Designing a nanobody against a bacterial cyclic nucleotide-binding domain

The target is a bacterial cyclic nucleotide-binding domain-containing protein.

Target sequence: MSELARIETVVFLQSVDVFSYCKAEEVLRIAAIAQERSVAAGEKIYSANEPAEAMFCVVRGSVKVEPGNGETKIVGPLATFGGVDILRSRLRTTSATAETDTLLLAIESDDLFDLLSNNIEIVKALFRHLIERFQHE

Starting nanobody, numbered sequentially along the chain: EVQLLESGGGLVQPGGSLRLSCAASGRTNFAYTLAWFRQAPGKERELVSEIEFLGYTTYADSVKGRFTISRDNSKNTLYLQMNSLKPEDTAVYYCNARGYRYGEEYTYWGQGTLVTVSS

Predicted starting complex, target first:
């Protein structure tokens, strides 16, 4: 069953960088479509060239993200990954593997796009985050 | 920017106790994973204990049952209670904060506080 209480999921998602401009009621809606996924150390989360069907937030543990050319990133709690693929392409450009026993929140692309289509304020919050990101690059 | 300042280190006999504190200042409105690392002379820096934003903790095997990490978000302070200290715990202890801003990981370190356990 679930490792997180609903309130813990909401509190966690409020702290995730990509959602930092969302209001509490908007984070509640994001939490409603998030699904817990426990992944054992060494288990693949996805492989390059698979269909990109979800983005992920790391609640606990760590994930190795490999582009296949040797440029490897390790991401930990509060990080998000896999979101670019669902926005840009239909295929994964990287592989993701749990380094340690890891708890993720998964947001399926169809659920995310349904949510966004009905919640313009969430879209505006995500764009604000992207704009601030470019100003700090 | 976040600045981290450790305190509470010192000289203690084996079996004794110390409590380390780490005060965070600056931009403390982001969520962070907080941790204690230590570095003994001639060795690499190693993770001692970590506490996630939601309060989940992990410990190095060498300190389990003896050390307790905690955080007080209202004071922006991280603590490490060290009991049953051994000579091998002698090291400089560093406070560490990790978070994400604008899609990138940011890591901050304190200056360190020396703990000496002498027999």
């Amino acid at each position: 069953m679930s490792e997180l209480a609903r309130i813990e999921t909401v509190v966690f998602l409020q702290s995730v960088d990509v959602f930092s401009y969302c209001k509490a009621e908007e984070v509640l809606r994001i939490a409603a479509i998030a699904q817990e996924r426990s992944v054992a150390a060494g288990e693949k989360i996805y492989s390059a060239n698979e269909p990109a069907e979800a983005m992920f937030c790391v609640v606990r543990g760590s994930v190795k993200v490999e582009p296949g050319n040797g440029e490897t990133k390790i991401v930990g709690p509060l990080a998000t990954f896999g979101g670019v693929d669902i926005l840009r392409s239909r295929l994964r450009t990287t592989s993701a593997t749990a380094e340690t026993d890891t708890l993720l929140l998964a947001i399926e692309s169809d659920d995310l796009f349904d949510l966004l289509s009905n919640n313009i304020e969430i879209v505006k919050a995500l764009f604000r985050h992207l704009i601030e990101r470019f100003q700090h690059e | 920017e976040v600045q981290l300042l450790e305190s509470g280190g010192g000289l203690v006999q084996p079996g004794g106790s110390l409590r380390l504190s780490c005060a965070a200042s600056g931009r403390t409105n982001f969520a962070y994973t907080l941790a204690w690392f230590r570095q003994a002379p001639g060795k690499e820096r190693e993770l001692v204990s970590e506490i996630e934003f939601l309060g989940y903790t992990t410990y190095a095997d060498s300190v389990k049952g003896r050390f307790t990490i905690s955080r007080d978000n209202s004071k922006n302070t991280l603590y490490l209670q060290m009991n049953s200290l051994k000579p091998e715990d002698t090291a400089v202890y560093y406070c560490n904060a990790r978070g994400y801003r604008y899609g990138e990981e940011y890591t901050y370190w304190g200056q360190g506080t020396l703990v000496t356990v002498s027999s």

All structures and changes in binding described here come from prediction, not from measurement.

Variant 1 makes the nanobody mutations Phe53→Val in CDR2 and Arg98→Lys in CDR3, and is predicted to improve binding. Phe53 lies against target Ser15; the smaller valine keeps that contact and adds target Leu78, while binder Leu54 gains target Glu8. Neither side chain at position 98 holds a lasting contact. A closer fit of CDR2 is a plausible cause, although the mutations are not tested separately. Both pass into the incumbent, the best design so far and the parent of each new variant.

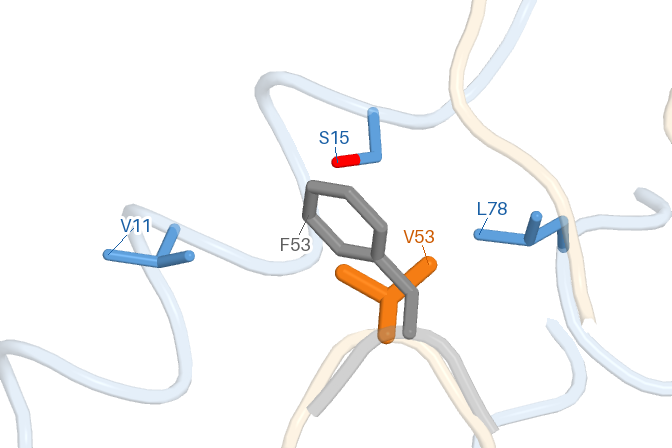
Phe53→Val near target Val11, Ser15 and Leu78, with the old side chain gray, the new one orange and the target's residues blue. Throughout, dashed lines are the polar contacts of just the one model drawn; the text counts only contacts that most of the models share.

Variant 2, with Tyr32→Arg in CDR1 and Arg101→Gln in CDR3, ranks lower than the incumbent. Before and after, position 32 only grazes target Leu78, and position 101 only grazes target Asp17. These unchanged contacts do not explain the loss.

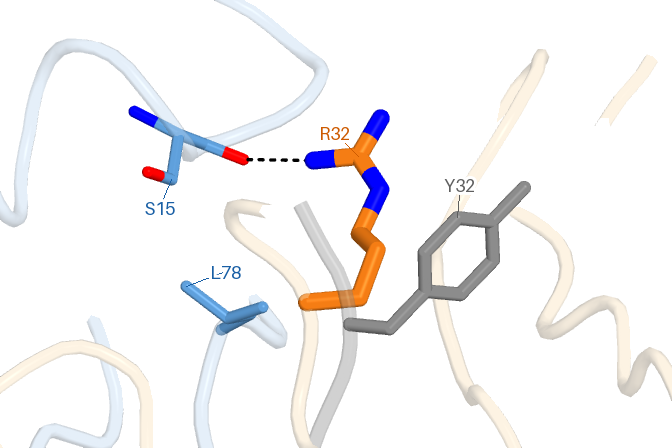
Tyr32→Arg beside target Ser15 and Leu78.

Variant 3 combines Ala31→Ile in CDR1 with Tyr102→Trp in CDR3 and is predicted to bind worse. Tryptophan keeps the backbone hydrogen bond to target Asp17 and the packing against target Glu132, Arg133 and His136, and adds His129. Isoleucine, however, gives up alanine's contact with target Ser15. Its CDR1 neighbours gain contacts, but binder Val53 leaves target Leu78, binder Tyr56 leaves target Arg60, and binder Tyr100 loses its hydrogen bond to the backbone of target Gly76. The added bulk may shift the whole interface.

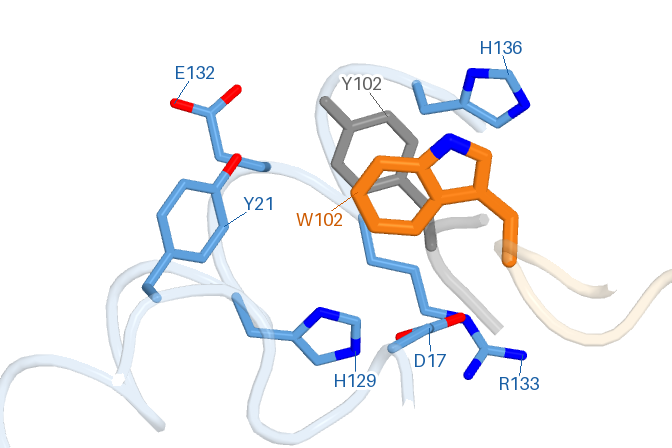
Tyr102→Trp among target Asp17, His129, Glu132, Arg133 and His136.

In variant 4, Tyr56→Thr in CDR2 and Tyr102→Leu are predicted to diminish binding. Tyr56 rests on target Arg60, which the short threonine hardly reaches. Leu102 retains the backbone bond to target Asp17 and contact with Arg133, but loses target Glu132 and His136. Each mutation removes a broad aromatic surface, and either could account for the decline.

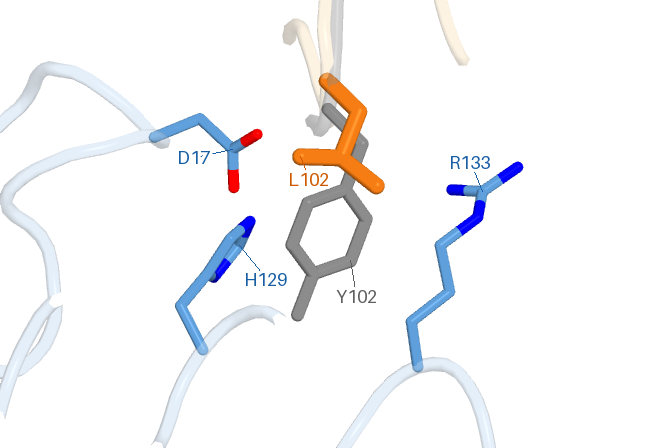
Tyr102→Leu near target Asp17, His129 and Arg133, with the old binder laid onto the new pose.

Variant 5 carries Ala31→Val and Leu54→Met, and ranks far lower. In the incumbent, Ala31 touches target Ser15, and Leu54 in CDR2 sits against Glu8, Val11 and Phe12 on the same target helix. The variant has no reliable predicted placement, so its contacts are unknown. That helix may leave little room for branching at position 31 or a longer chain at 54.

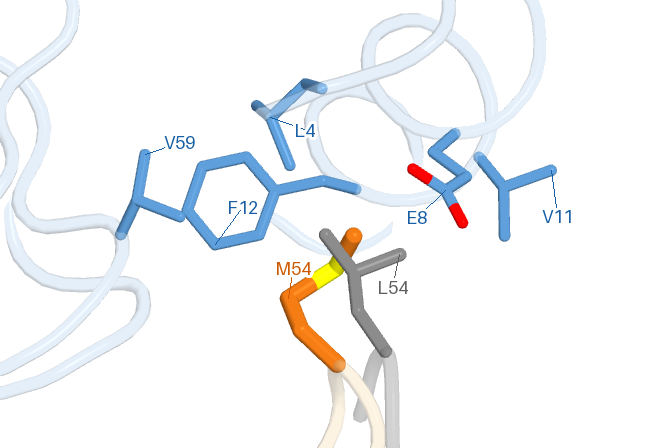
Leu54→Met among target Leu4, Glu8, Val11, Phe12 and Val59.

Variant 6 puts Tyr100→Arg and Tyr102→Arg into CDR3 and is predicted to impair binding severely. Tyr100 normally hydrogen-bonds to the backbone of target Gly76 and covers target Leu78 and Ala79, while Tyr102 lies against target Arg133. No dependable complex emerges with the arginines. Positive charges would seem poorly suited to a nonpolar patch at one site and a like charge at the other.

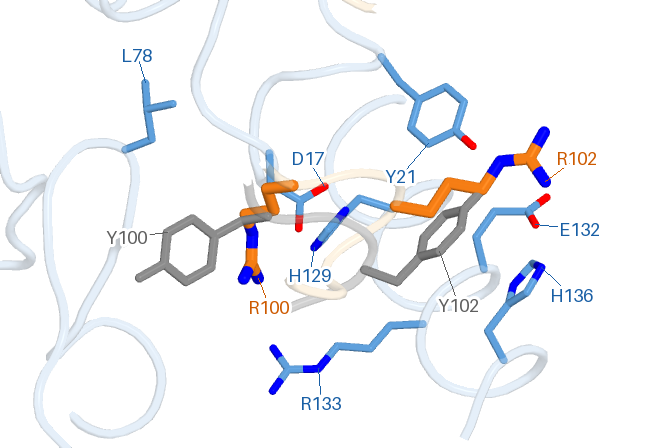
Tyr100→Arg and Tyr102→Arg laid onto the earlier design's pose, near target Asp17, Leu78, Arg133 and His136.

With Leu54→Pro and Tyr100→Arg, variant 7 is predicted to bind much worse. Its position on the target is uncertain. Proline restricts the backbone and lacks leucine's reach toward target Val11 and Phe12, and arginine again replaces the ring on target Leu78 and Ala79, so both loops may lose their footing.

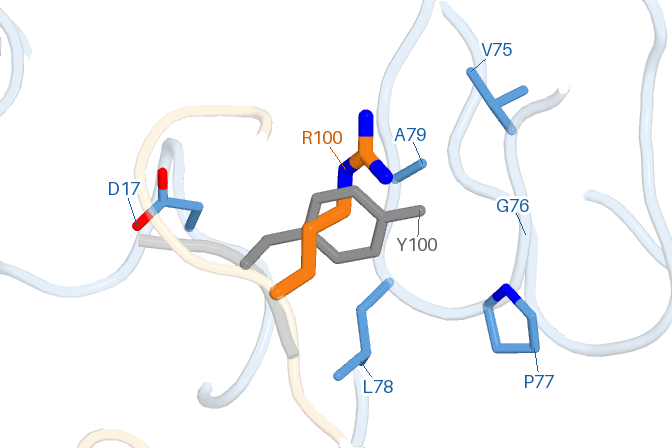
Tyr100→Arg beside target Asp17 and the stretch from Val75 to Ala79.

Variant 8 changes CDR2 through Glu52→Tyr and Leu54→Phe, and ranks lower. Tyr52 meets target Arg60 and Pro77 just as glutamate does. Phe54 keeps target Phe12 but trades Glu8 and Val11 for Leu4 and Val59, and binder Val53 also picks up target Phe12. The ring finds new partners, yet it may match the helix surface less well than leucine.

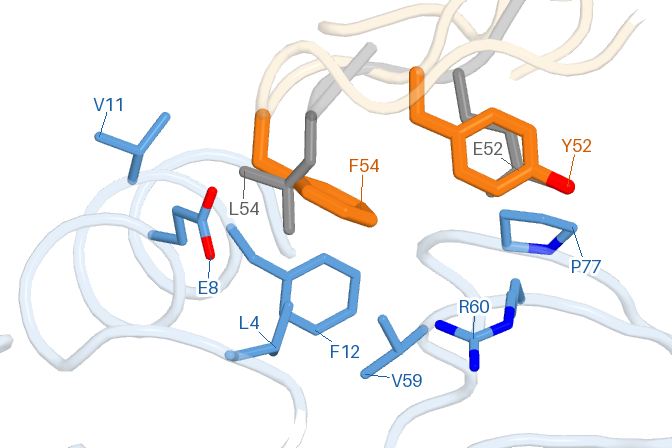
Leu54→Phe and Glu52→Tyr with target Leu4, Phe12, Val59, Arg60 and Pro77.

Thr33→Ile in CDR1 and Tyr100→Val make up variant 9, and together they are predicted to diminish binding. Isoleucine firms up a marginal contact with target Pro77. Val100 still meets target Leu78 and Ala79 and adds Asp17, but the hydrogen bond to target Gly76 is gone. This suggests that nonpolar packing supplies only part of what tyrosine offers here.

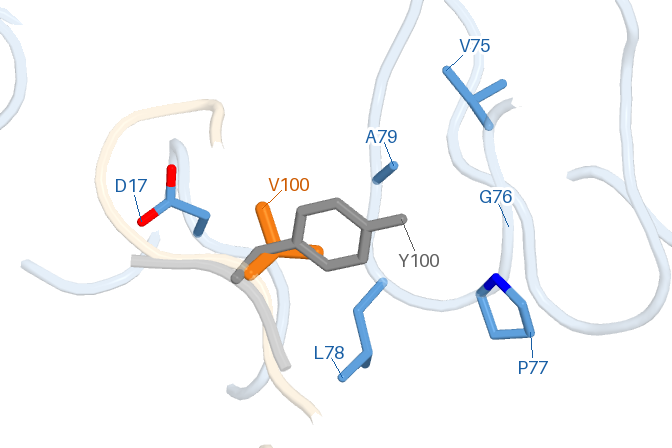
Tyr100→Val near target Asp17, Gly76, Leu78 and Ala79.

Variant 10 pairs Tyr32→Phe with Tyr100→His and is predicted to bind worse. Position 32 loses its faint contact with target Leu78. Histidine preserves the packing on target Leu78 and Ala79, but hydrogen-bonds to the backbone of target Pro77 instead of Gly76. A smaller polar ring may be an imperfect substitute, though the CDR1 mutation could also contribute.

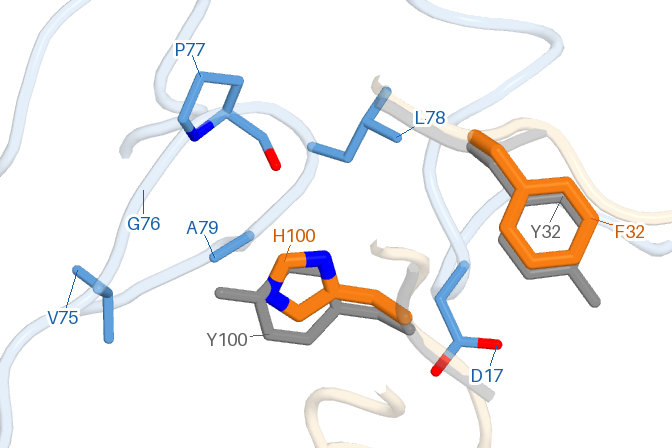
Tyr100→His and Tyr32→Phe beside target Gly76, Pro77, Leu78 and Ala79.

Variant 11 brings together Leu54→Phe and Tyr100→Arg, and ranks far below the incumbent. It alters both the leucine on target Val11 and Phe12 and the tyrosine bonded to target Gly76, and no trustworthy arrangement is found. Arg100 has now accompanied a large loss with three different partner mutations, which makes it a strong suspect without isolating it.

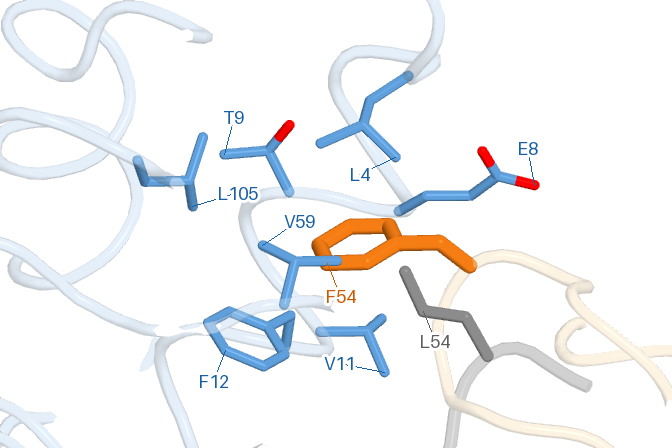
Leu54→Phe surrounded by target Leu4, Glu8, Val11, Phe12 and Val59.

In variant 12, Glu52→Asp and Leu54→Phe are predicted to impair binding greatly. The incumbent's Glu52 lies on target Arg60 and Pro77, but this variant cannot be placed well enough to compare contacts. It differs from variant 8 only at position 52, so alongside Phe54, aspartate fares worse than tyrosine. Perhaps the short side chain gives too little support when position 54 is also disturbed.

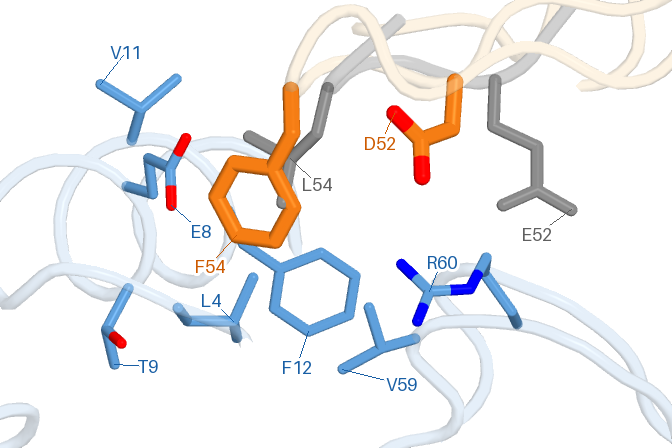
Leu54→Phe and Glu52→Asp near target Glu8, Val11, Phe12, Val59 and Arg60.

Variant 13 introduces Ala31→Gly in CDR1 and Gly103→Asp in CDR3, and is predicted to boost binding. Where alanine simply touches target Ser15, glycine forms a backbone-to-backbone hydrogen bond with it, perhaps because losing the methyl group allows a closer approach. Position 103 exchanges a backbone bond to target Asp17 for a salt bridge with target Arg133. Binder Phe30 gains target Ser20 and binder Tyr102 gains target His129, although binder Glu104 comes near the like charge of target Glu137. Either mutation could drive the gain, and both enter the incumbent.

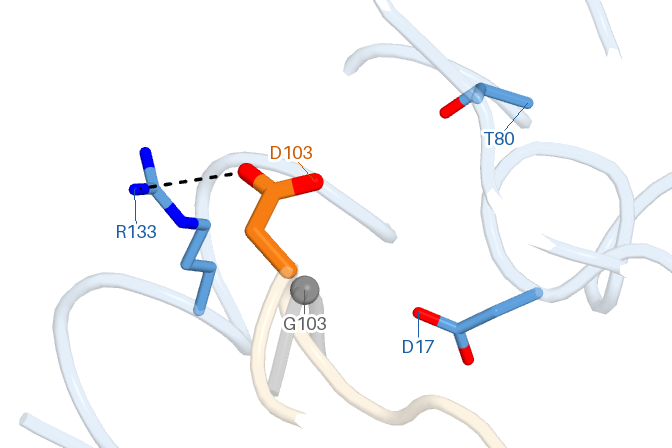
Gly103→Asp with target Asp17, Thr80 and Arg133.

Variant 14, carrying Tyr32→Asn in CDR1 and Tyr106→Phe in CDR3, ranks about level with the incumbent, which stays in place. Position 32 still just brushes target Leu78. Removing the hydroxyl at 106 costs a hydrogen bond to target His136, and binder Phe30 leaves target Ser20. New hydrogen bonds, from binder Arg101 to target Ser20 and from the backbone of binder Tyr102 to target Arg133, may compensate.

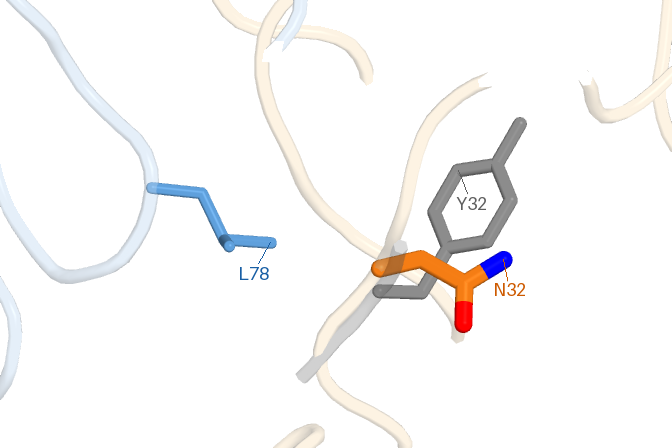
Tyr32→Asn next to target Leu78.

Variant 15 makes Gly31→Gln and Asp103→Trp, and is predicted to bind worse. Glutamine touches target Ser15 without glycine's backbone bond, and binder Val53 loses that serine. Tryptophan spreads over target His129, Leu130 and Arg133 but cannot form the salt bridge. The extra packing apparently fails to repay the lost polar interactions, even with binder Glu104 no longer close to target Glu137.

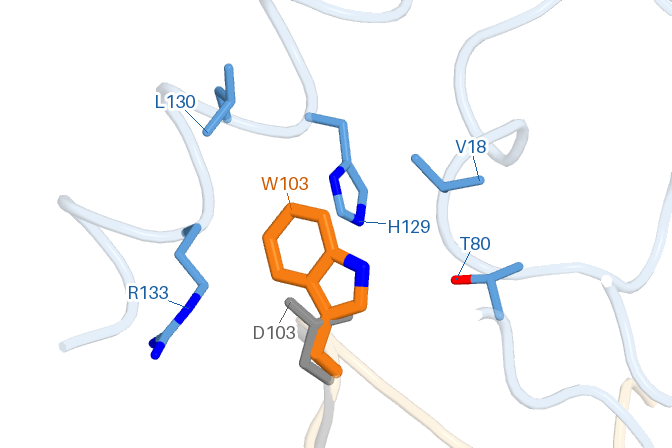
Asp103→Trp among target Val18, Thr80, His129, Leu130 and Arg133.

In variant 16, Glu52→Asp and Arg101→Met are predicted to improve binding. Glu52 is by now only loosely engaged, and aspartate merely skims target Arg60. Arg101 scarcely meets target Asp17, whereas methionine settles against both Asp17 and Arg133, plausibly because a neutral chain can approach the target's arginine without repulsion. Binder Tyr100 adds packing on target Gly76 and Pro77, and binder Tyr102 leaves target His129 and Glu132 for Val18. Both mutations join the incumbent. Asp52, part of a large loss with Phe54, is thus acceptable in this setting, where Leu54 remains.

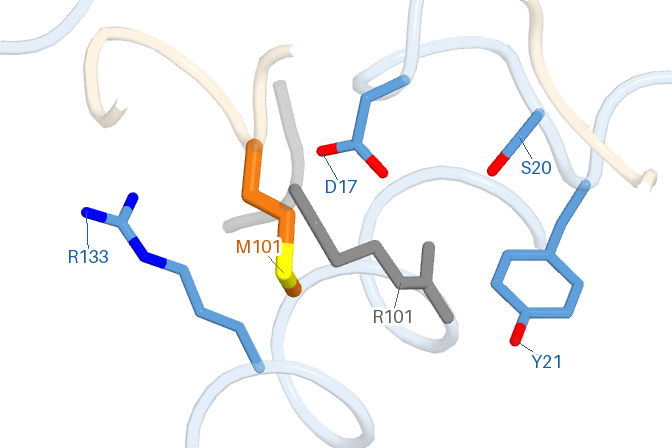
Arg101→Met near target Asp17, Ser20, Tyr21 and Arg133.

Variant 17 alters CDR1 with Tyr32→Trp and Thr33→Phe, and ranks much lower. Tryptophan, like tyrosine, stays at the fringe of target Leu78, while Phe33 engages target Pro77 more fully than threonine. Elsewhere, binder Phe30 loses target Ser20 and binder Tyr102 loses target Val18. The large rings may distort the loops, but the contacts alone hardly explain so large a drop.

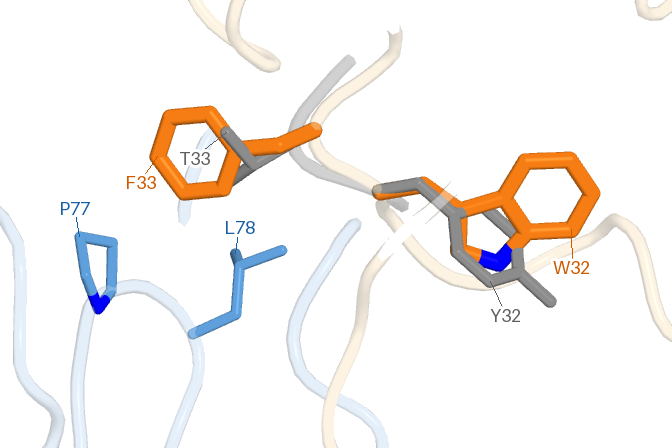
Thr33→Phe and Tyr32→Trp beside target Pro77 and Leu78.

Variant 18 combines Gly31→His with Tyr102→Trp and is predicted to diminish binding. Histidine replaces the backbone bond to target Ser15 with simple packing. In this incumbent, Tyr102 hydrogen-bonds to the backbone of target Gly82, Gly83 and Val84, at the start of a helix. Tryptophan keeps target Val18, Thr80 and Arg133 as partners but loses those bonds, as well as the backbone bond to target Asp17. The missing hydroxyl is probably part of the cost.

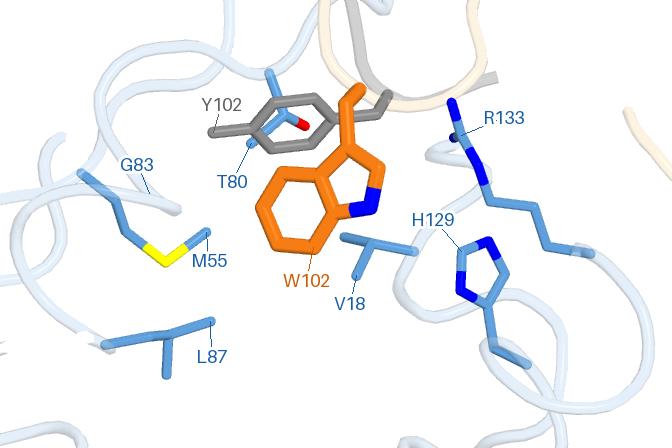
Tyr102→Trp among target Val18, Thr80, Gly83, His129 and Arg133.

The best design overall is variant 16, which carries Ala31→Gly, Glu52→Asp, Phe53→Val, Arg98→Lys, Arg101→Met and Gly103→Asp. It is predicted to bind far better than the starting nanobody, and its interface is modelled with confidence.

Final sequence: EVQLLESGGGLVQPGGSLRLSCAASGRTNFGYTLAWFRQAPGKERELVSEIDVLGYTTYADSVKGRFTISRDNSKNTLYLQMNSLKPEDTAVYYCNAKGYMYDEEYTYWGQGTLVTVSS

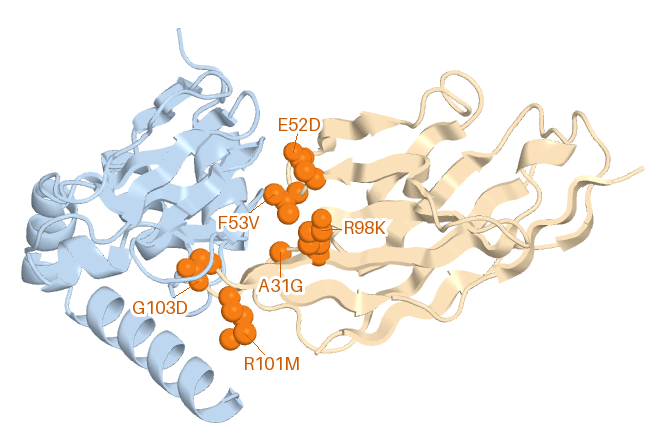
The whole final complex, with the target pale blue, the binder pale orange and the side chains that differ from the start as orange spheres.

Against this target, the predictions favor a CDR3 built around two tyrosines. Tyr100 covers the target from Val75 to Ala79 and bonds to the Gly76 backbone. Tyr102 fits among target Val18, Thr80, Phe81, Val84 and Arg133 and bonds to the backbone from Gly82 to Val84. Between them, the favored design has a neutral, flexible Met101 against target Asp17 and Arg133. Acidic residues follow: Asp103, first paired with target Arg133, now joins binder Glu104 in forming salt bridges to target Lys73.

In the other loops, the predictions favor glycine at 31 for a backbone bond to target Ser15, and compact aliphatic residues at 53 and 54 against the target helix bearing Val11 and Phe12. The rings of binder Phe30 and Tyr56 add support at target Ser20 and Arg60, respectively. Since the mutations all come in pairs, these individual preferences remain inferences. On that basis, the predictions argue against replacing Leu54, Tyr100 or Tyr102, especially with arginine at 100, and against adding bulk at positions 31 to 33 or trading hydrogen bonds and salt bridges for extra packing.